A short beta strand lying beside a helix asks two things of a binder: it has to satisfy exposed backbone hydrogen-bonding groups, and it has to cover a surface where small hydrophobic patches sit among charges of both signs. That was the problem for a nanobody directed against a bacterial AAC(3)-I family aminoglycoside N-acetyltransferase. Nothing was measured in a lab, so all structures and outcomes here are computed predictions.

The target sequence: MAADIRRLAAGDLPLMRDLNRLFAAVFDDHQSYGSAVPPDGWLEDLLGQEHVIALVALVDGEVKGGLVAYELMKFEQARREIYIYDLAVDGAYRRRGMATALIEQLRQIAHERGVWVVYVQADYGDDPAVALYTKLGSREDVMHFDITP

The starting nanobody: DVQLVESGGGLVQPGGSLRLSCAASGRTSSLDTMGWFRQAPGKEREFIGAINLYWDMRWYAVSEKGRFTISRDNSKNTLYLQMNSLRPEDTAVYYCAATSISSGMWLAEKYDYWGQGTLVTVSS

Folding the sequences together gives this model.
């Protein structure tokens, strides 16, 4: 069955909410994705931003995978980079190249914008994500810190 | 080797539709991806879209706004490009391409096999 990759726009709120539900299910994190659902106006504004890139993989019109990424203009050179914040694929659709296809669509966007790097983080122990990103790119180990405002 | 033959090009009025076909023959079992490109006079070759033959994953140029649909005939090694709401700026030679890789599929240099092209002219 064919799947289509699509970038979401401000008018695509139902699909964005479907994508958040997918993230909640795949990450088993209903607190982050369900306890304080954003209002429509918030998501419309978010999806209207050029630097925010939400992609979905649609199978028969249903969201079965997706990613949300952010573009950053840089200060040390006149260049841009893109950070993949979330990436998930429905468990029934894994091992079908859907995550790769989502990243390839993002790479096309990155290339057209003159982006010099696309980067993503994975938790230790997330073997499927680490394997995917190792295949597609170069690994660097860094520490993540939360600092209370 | 793989041979690709496009057909279905021609003259069409603005607002019209056209379906292009690409017949693949030869050692097609090694192919991972087939795609469509076009080239207008004086312009670089432009990616339209591609399909992964194993997973049936389709993706399109970021500039594409839903007027074009890629499909294939599962039994016949044939790729299609359905083009709707055609405009004069869609006038170009349309190329079918194929490759055994799955990365960078919007880049023409990633494709090993190319058809001869079929001309689509959209004129008022």
């Amino acid at each position: 069955m064919a799947a289509d990759i699509r970038r979401l726009a401000a008018g695509d709120l139902p699909l964005m909410r479907d994508l958040n539900r997918l993230f909640a299910a795949v990450f088993d994190d209903h607190q982050s994705y369900g306890s304080a659902v954003p209002p429509d106006g918030w998501l419309e504004d978010l999806l209207g931003q050029e630097h925010v890139i939400a992609l979905v993989a649609l199978v028969d019109g249903e969201v079965k995978g997706g990613l949300v990424a952010y573009e950053l203009m840089k200060f040390e050179q006149a260049r841009r980079e893109i950070y993949i914040y979330d990436l998930a694929v429905d468990g029934a659709y894994r091992r079908r190249g859907m995550a790769t296809a989502l990243i390839e669509q993002l790479r096309q966007i990155a290339h057209e914008r003159g982006v010099w790097v696309v980067y993503v983080q994975a938790d230790y122990g997330d073997d499927p994500a680490v394997a995917l990103y190792t295949k597609l790119g170069s690994r660097e180990d860094v520490m993540h810190f939360d600092i209370t405002p | 080797d793989v041979q690709l033959v496009e057909s279905g090009g021609g003259l069409v009025q603005p607002g019209g539709s056209l379906r292009l076909s690409c017949a693949a023959s030869g050692r097609t079992s090694s192919l991972d991806t087939m795609g469509w490109f076009r080239q207008a006079p004086g312009k670089e070759r432009e990616f339209i879209g591609a399909i992964n033959l194993y997973w049936d994953m389709r993706w399109y140029a970021v500039s594409e706004k839903g007027r074009f649909t890629i499909s294939r005939d599962n039994s016949k090694n044939t790729l299609y490009l359905q083009m709707n709401s055609l405009r004069p700026e869609d006038t170009a030679v349309y190329y079918c391409a194929a490759t055994s890789i799955s990365s960078g599929m919007w880049l023409a240099e990633k494709y090993d096999y190319w058809g001869q092209g079929t001309l689509v002219t959209v004129s008022s």

Numbering runs sequentially along each chain and follows no antibody scheme. Each step was applied to the best design so far.

The first step was Trp55Glu in CDR2, where the tryptophan lay against target Arg96 and Gly97 and hydrogen-bonded to the Arg96 backbone. Carrying this replacement, the modelled complex appeared more stable than the start, and it was kept. Glu55 still touched Arg96, and binder Met105 gained contact with target Glu104. An acid probably suited the neighboring positive charge.

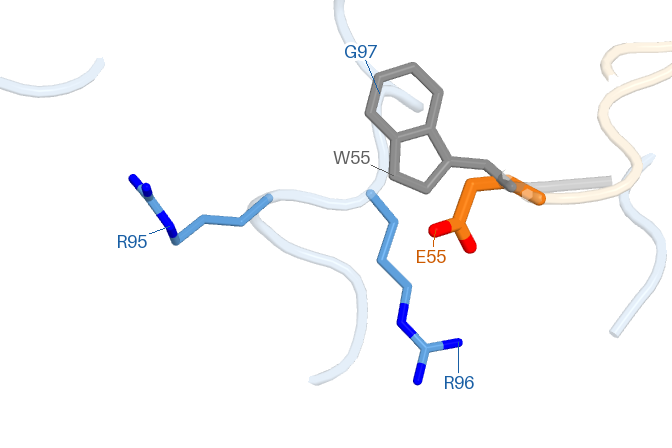
Trp55Glu near target Arg95, Arg96 and Gly97, with the old side chain gray, the new one orange and target residues blue. Throughout, dashed lines are the polar contacts of just the one model drawn; the description keeps to bonds found in a majority of the models.

Arg58Tyr changed a CDR2 residue that paired its backbone with target Ala3 and Ile5 and formed a salt bridge with Asp4. The tyrosine form was predicted to perform far worse than the best design so far and was dropped. It could not be placed reliably on the target, leaving the cause uncertain, though a bulky ring may fit poorly beside the strand.

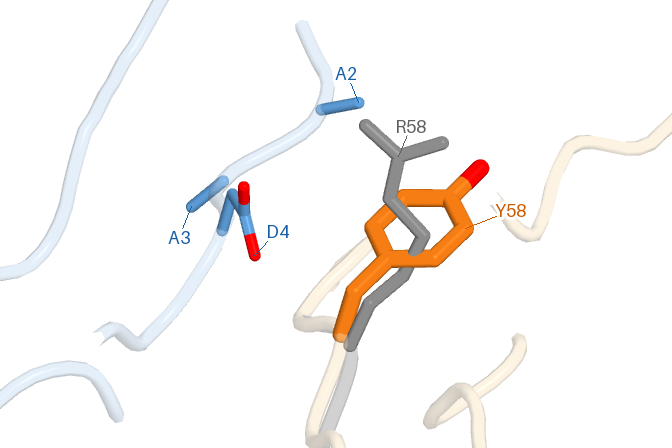
Arg58Tyr beside target Ala2, Ala3 and Asp4.

Trp59His altered the next CDR2 residue, which covered target Ile5, Ala101 and Gln105 and hydrogen-bonded to the Ala101 backbone. It was expected to improve binding and was carried forward. His59 stayed against Ala101, and both it and the backbone of binder Tyr60 hydrogen-bonded to Gln105. Those polar contacts may have made up for the smaller ring.

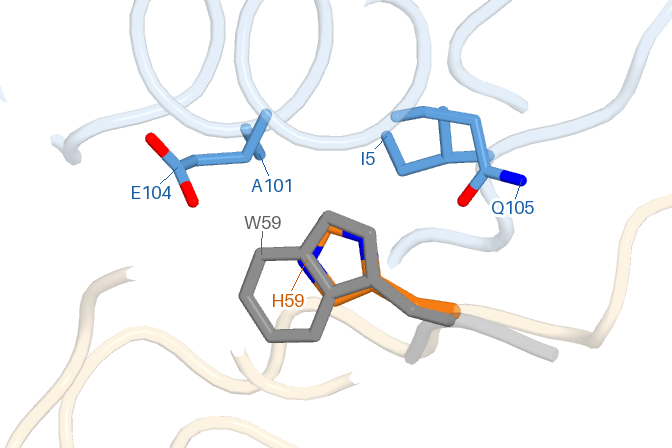
Trp59His with target Ile5, Ala101, Glu104 and Gln105.

In CDR3, Ser103Arg replaced a serine that by then only grazed target Glu104 and Arg107. With arginine in the sequence, predicted affinity was far lower, so serine stayed. Arg103 made a salt bridge to Glu104 but also came close to Arg107, and repulsion or crowding plausibly outweighed the new pairing.

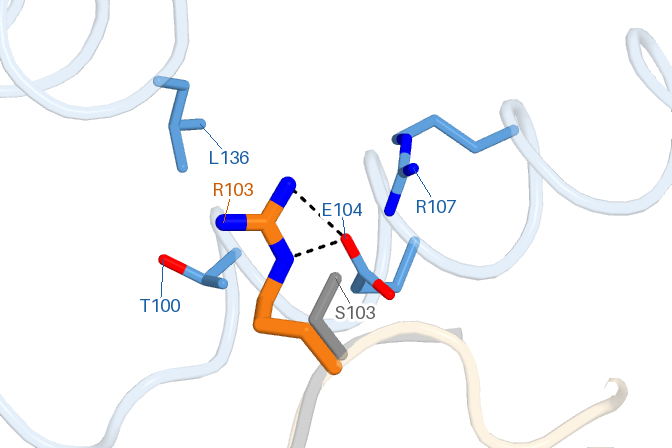
Ser103Arg with target Thr100, Glu104, Arg107 and Leu136.

Met105Asn exchanged the CDR3 methionine that rested on target Glu104. The computed complex appeared far less stable, and the replacement was discarded. No dependable binding geometry emerged. A short, polar amide may be unable to lie along the glutamate's carbon chain as methionine can.

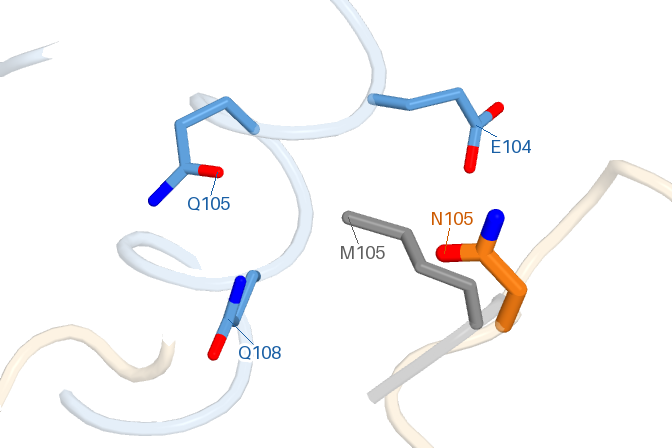
Met105Asn near target Glu104, Gln105 and Gln108.

Leu107Tyr involved a CDR3 leucine in marginal contact with target His111. The tyrosine form performed worse in the prediction and was set aside. Tyr107 both leaned on His111 and hydrogen-bonded to it, so the contacts did not explain the loss.

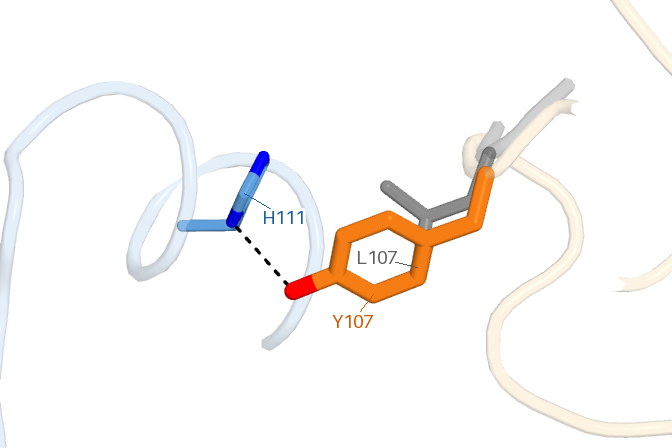
Leu107Tyr beside target His111.

The next step combined His59Trp with Ile101Ser. The histidine touched target Ala101 and hydrogen-bonded to Gln105, while binder Ile101 in CDR3 had no consistent target contact. The pair was expected to improve binding, and both were kept. Trp59 recovered its earlier contacts, binder Tyr60 lost its bond to Gln105, and Ser101 found no regular partner. This design differed from the lower-ranked one after the first step only by Ile101Ser, which suggests that the serine helped, for reasons the contacts did not reveal.

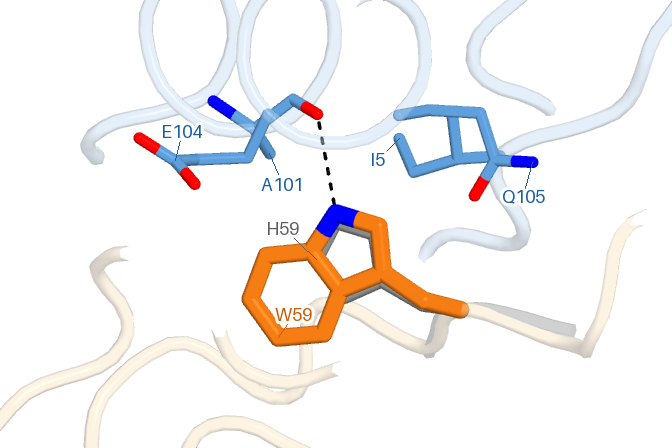
His59Trp with target Ile5, Ala101, Glu104 and Gln105.

Trp106Tyr swapped the CDR3 ring lying across target Arg107, Gln108 and His111. The modelled complex appeared about as stable as the best design so far, which retained tryptophan. Tyrosine reached the same residues, so it could apparently cover this stretch of helix comparably.

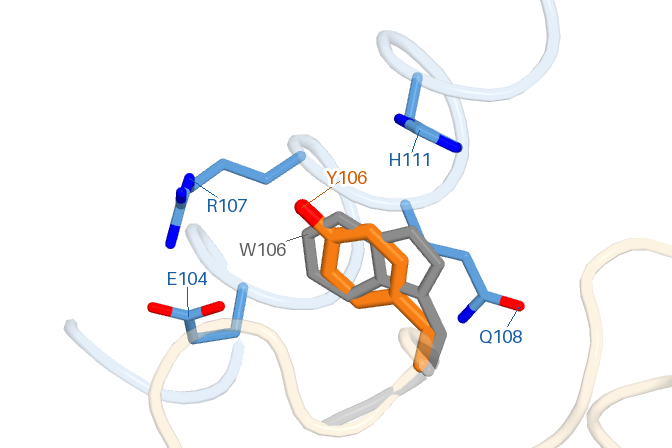
Trp106Tyr against target Glu104, Arg107, Gln108 and His111.

Asp56Met and Trp106His came together. Asp56 in CDR2 touched target Ala2 and paired its backbone with Ala3, while Trp106 covered the helical patch just described. This form was predicted to perform far worse and was not kept. Both new residues preserved the old contacts, although a hydrogen bond from binder Ser103 to target Arg107 disappeared. Histidine may have covered the helix less well, but neither replacement could be blamed alone.

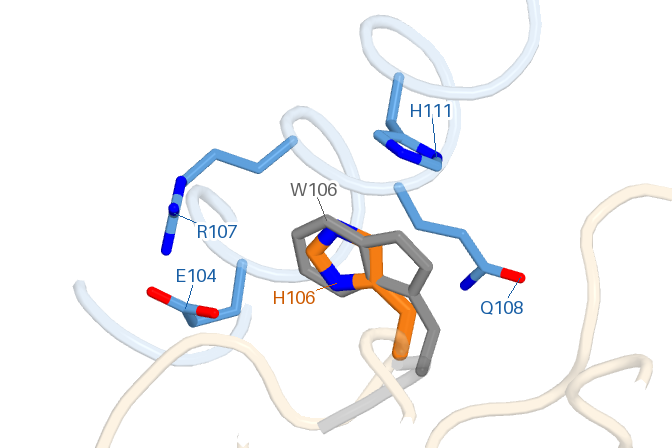
Trp106His against target Glu104, Arg107, Gln108 and His111.

Asp56Thr changed only the aspartate next to target Ala2 and Ala3. It was expected to leave binding about as it was, and was not adopted. Threonine made the same contacts, as is reasonable where the hydrogen bonding runs through the main chain.

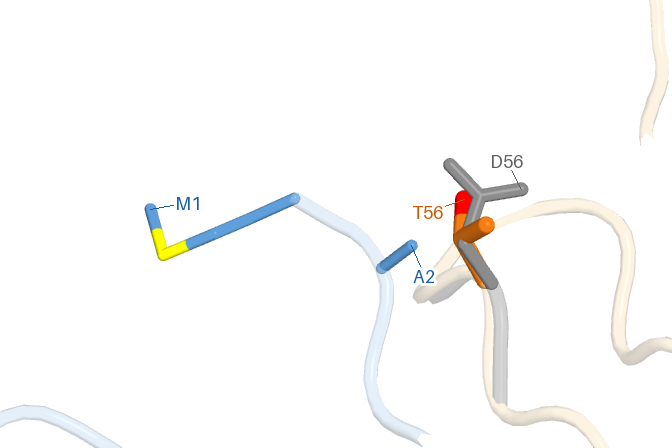
Asp56Thr near target Met1 and Ala2.

Ser102Ala removed a hydroxyl from a CDR3 residue that brushed target Glu104. With alanine in place, computed affinity was essentially unchanged, and serine remained. Ala102 had no persistent contact, suggesting that the original touch contributed little.

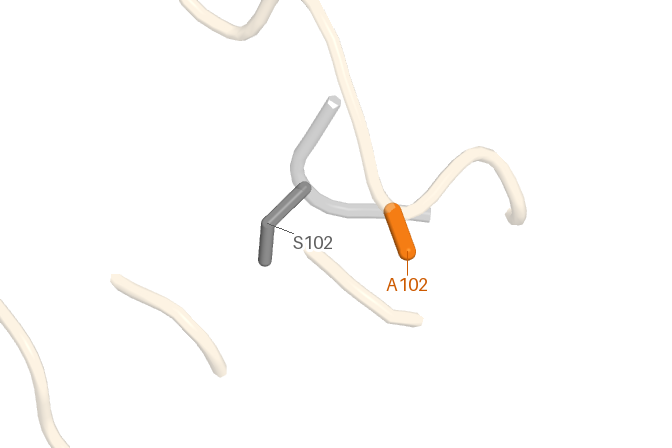
Ser102Ala, with no target residue close enough to draw.

Arg58Leu was paired with Gly104Glu. Binder Arg58 held the target strand and its Asp4, while the backbone of binder Gly104 in CDR3 hydrogen-bonded to target Glu104. Carrying both, the predicted complex appeared far less stable, and the pair was dropped. There was no trustworthy arrangement to inspect. A new acid might have repelled the target glutamate, or leucine might have suited the strand poorly, but the effects could not be separated.

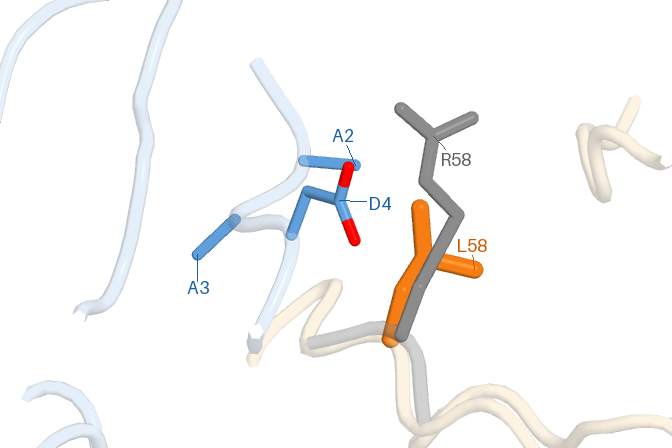
Arg58Leu beside target Ala2, Ala3 and Asp4.

Trp59Met replaced the ring that spanned target Ile5, Ala101 and Gln105. The methionine form performed far worse in the model, so tryptophan stayed. Met59 touched Gln105 and Gln108 but no longer Ile5 or Ala101, and binder Met105 lost contact with target Glu104. Tryptophan and histidine had each offered a flat ring that reached Ala101 and could donate a hydrogen bond, which is probably what this spot favored.

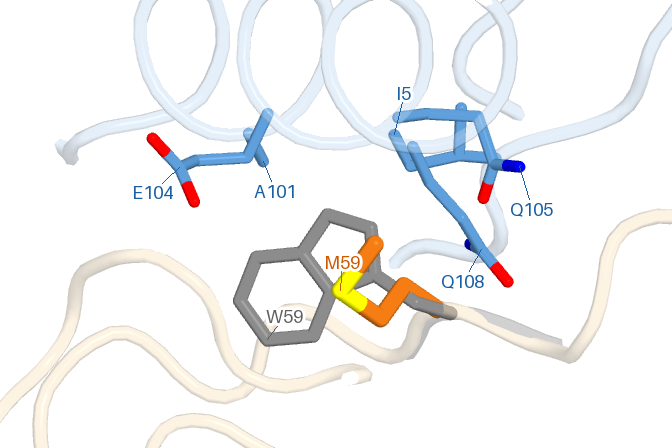
Trp59Met with target Ile5, Ala101, Glu104, Gln105 and Gln108.

Met57Ile and Arg58Val changed adjacent CDR2 residues. Met57 nestled against target Ala3, Met98 and Ala101, and Arg58 supplied strand pairing and the bridge to target Asp4. Together they were expected to leave binding roughly unchanged, and neither was adopted. Ile57 contacted target Met1, Ile5 and Ala101, and binder Glu55 also reached Met1. Val58 kept the backbone bonds without the salt bridge, so that bridge was dispensable in this setting. Valine's preference for strands, or the new packing nearby, may have compensated.

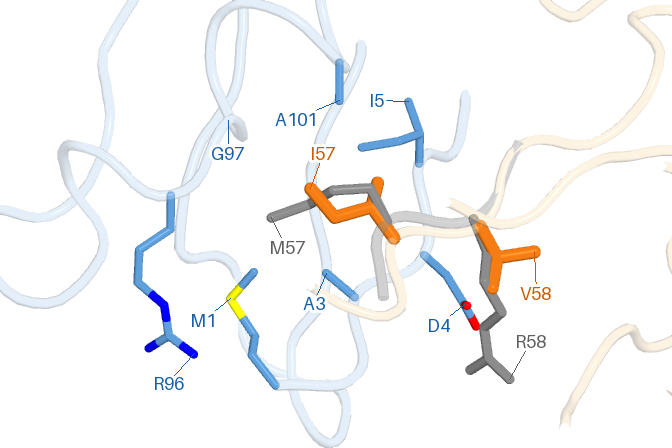
Met57Ile and Arg58Val among target Met1, Ala3, Asp4, Ile5, Arg96, Gly97 and Ala101.

Glu55Tyr replaced the glutamate that, in the best design so far, touched target Arg96 and formed a salt bridge with it. Once tyrosine was in the sequence, predicted affinity was lower, and glutamate was retained. Tyr55 lay against Arg96 and Gly97 much as tryptophan had, supporting the inference that charge mattered more here than aromatic surface.

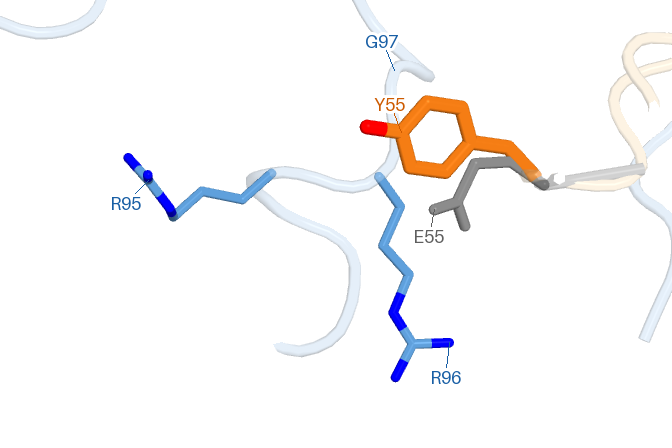
Glu55Tyr near target Arg95, Arg96 and Gly97.

Asp56Ser returned to the aspartate that touched target Ala2 and paired with Ala3. Carrying serine, the modelled complex appeared more stable, and the replacement was kept. The contacts were unchanged and offered no explanation. Losing the charge was unlikely to be the whole reason, since threonine had brought no gain, so serine's smaller size may have mattered.

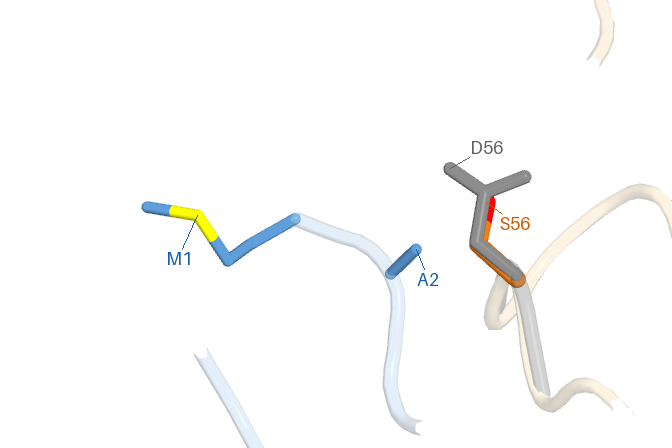
Asp56Ser near target Met1 and Ala2.

Ser103Lys and Trp106Ser were combined in CDR3, where Ser103 skimmed target Glu104 and Arg107, and Trp106 covered Arg107, Gln108 and His111. This form was predicted to perform far worse and was discarded. Its position on the target was too uncertain to read contacts from. Either a positive charge near Arg107 or the missing ring could have been responsible.

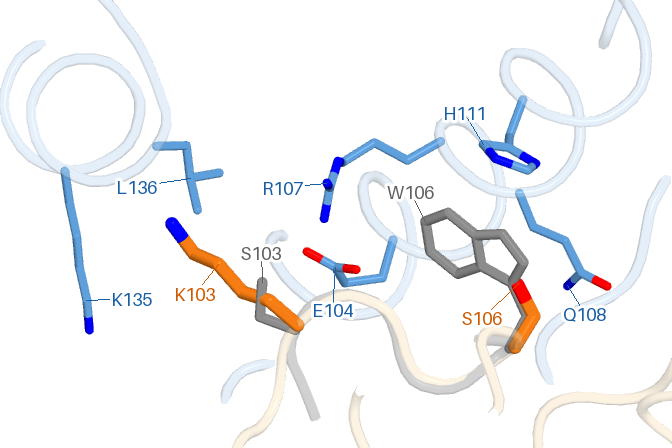
Trp106Ser and Ser103Lys laid onto the earlier design's pose, with target Glu104, Arg107, Gln108, His111, Lys135 and Leu136.

The best design overall carried Trp55Glu, Asp56Ser and Ile101Ser. It ranked far above the start and had a confidently predicted interface.

Its sequence: DVQLVESGGGLVQPGGSLRLSCAASGRTSSLDTMGWFRQAPGKEREFIGAINLYESMRWYAVSEKGRFTISRDNSKNTLYLQMNSLRPEDTAVYYCAATSSSSGMWLAEKYDYWGQGTLVTVSS

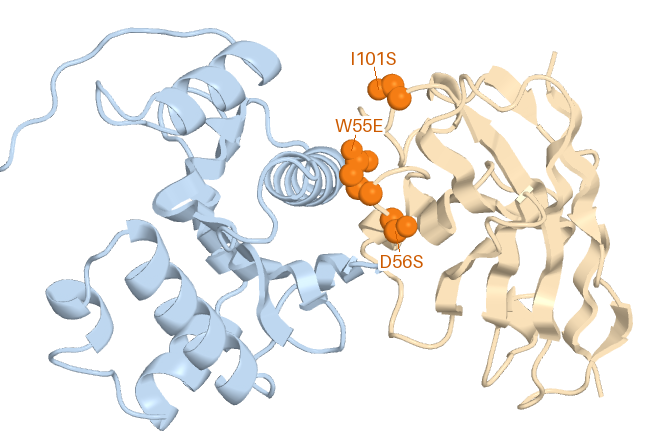
The whole final complex, with the target pale blue, the binder pale orange and side chains that differ from the start as orange spheres.

Along the target strand, the predictions favored CDR2 backbone pairing from binder positions 56 and 58 to Ala3 and Ile5. Serine did best at 56, and arginine at 58 added a bridge to target Asp4, although valine was tolerated alongside Ile57. They also favored an acid at 55 beside target Arg96, a hydrophobic residue at 57, and a hydrogen-bonding ring at 59 over target Ala101.

Along the helix, the favored binder kept small residues at 103 and 104, methionine at 105, and tryptophan or tyrosine at 106, with serine at 101 outside the steady contacts. Framework Phe47, Tyr60 and Val62 gathered around target Gln108 but were never varied. The predictions argued against aromatics at binder position 55, tyrosine at 58 or 107, methionine at 59, asparagine at 105, and a long, positively charged side chain at 103.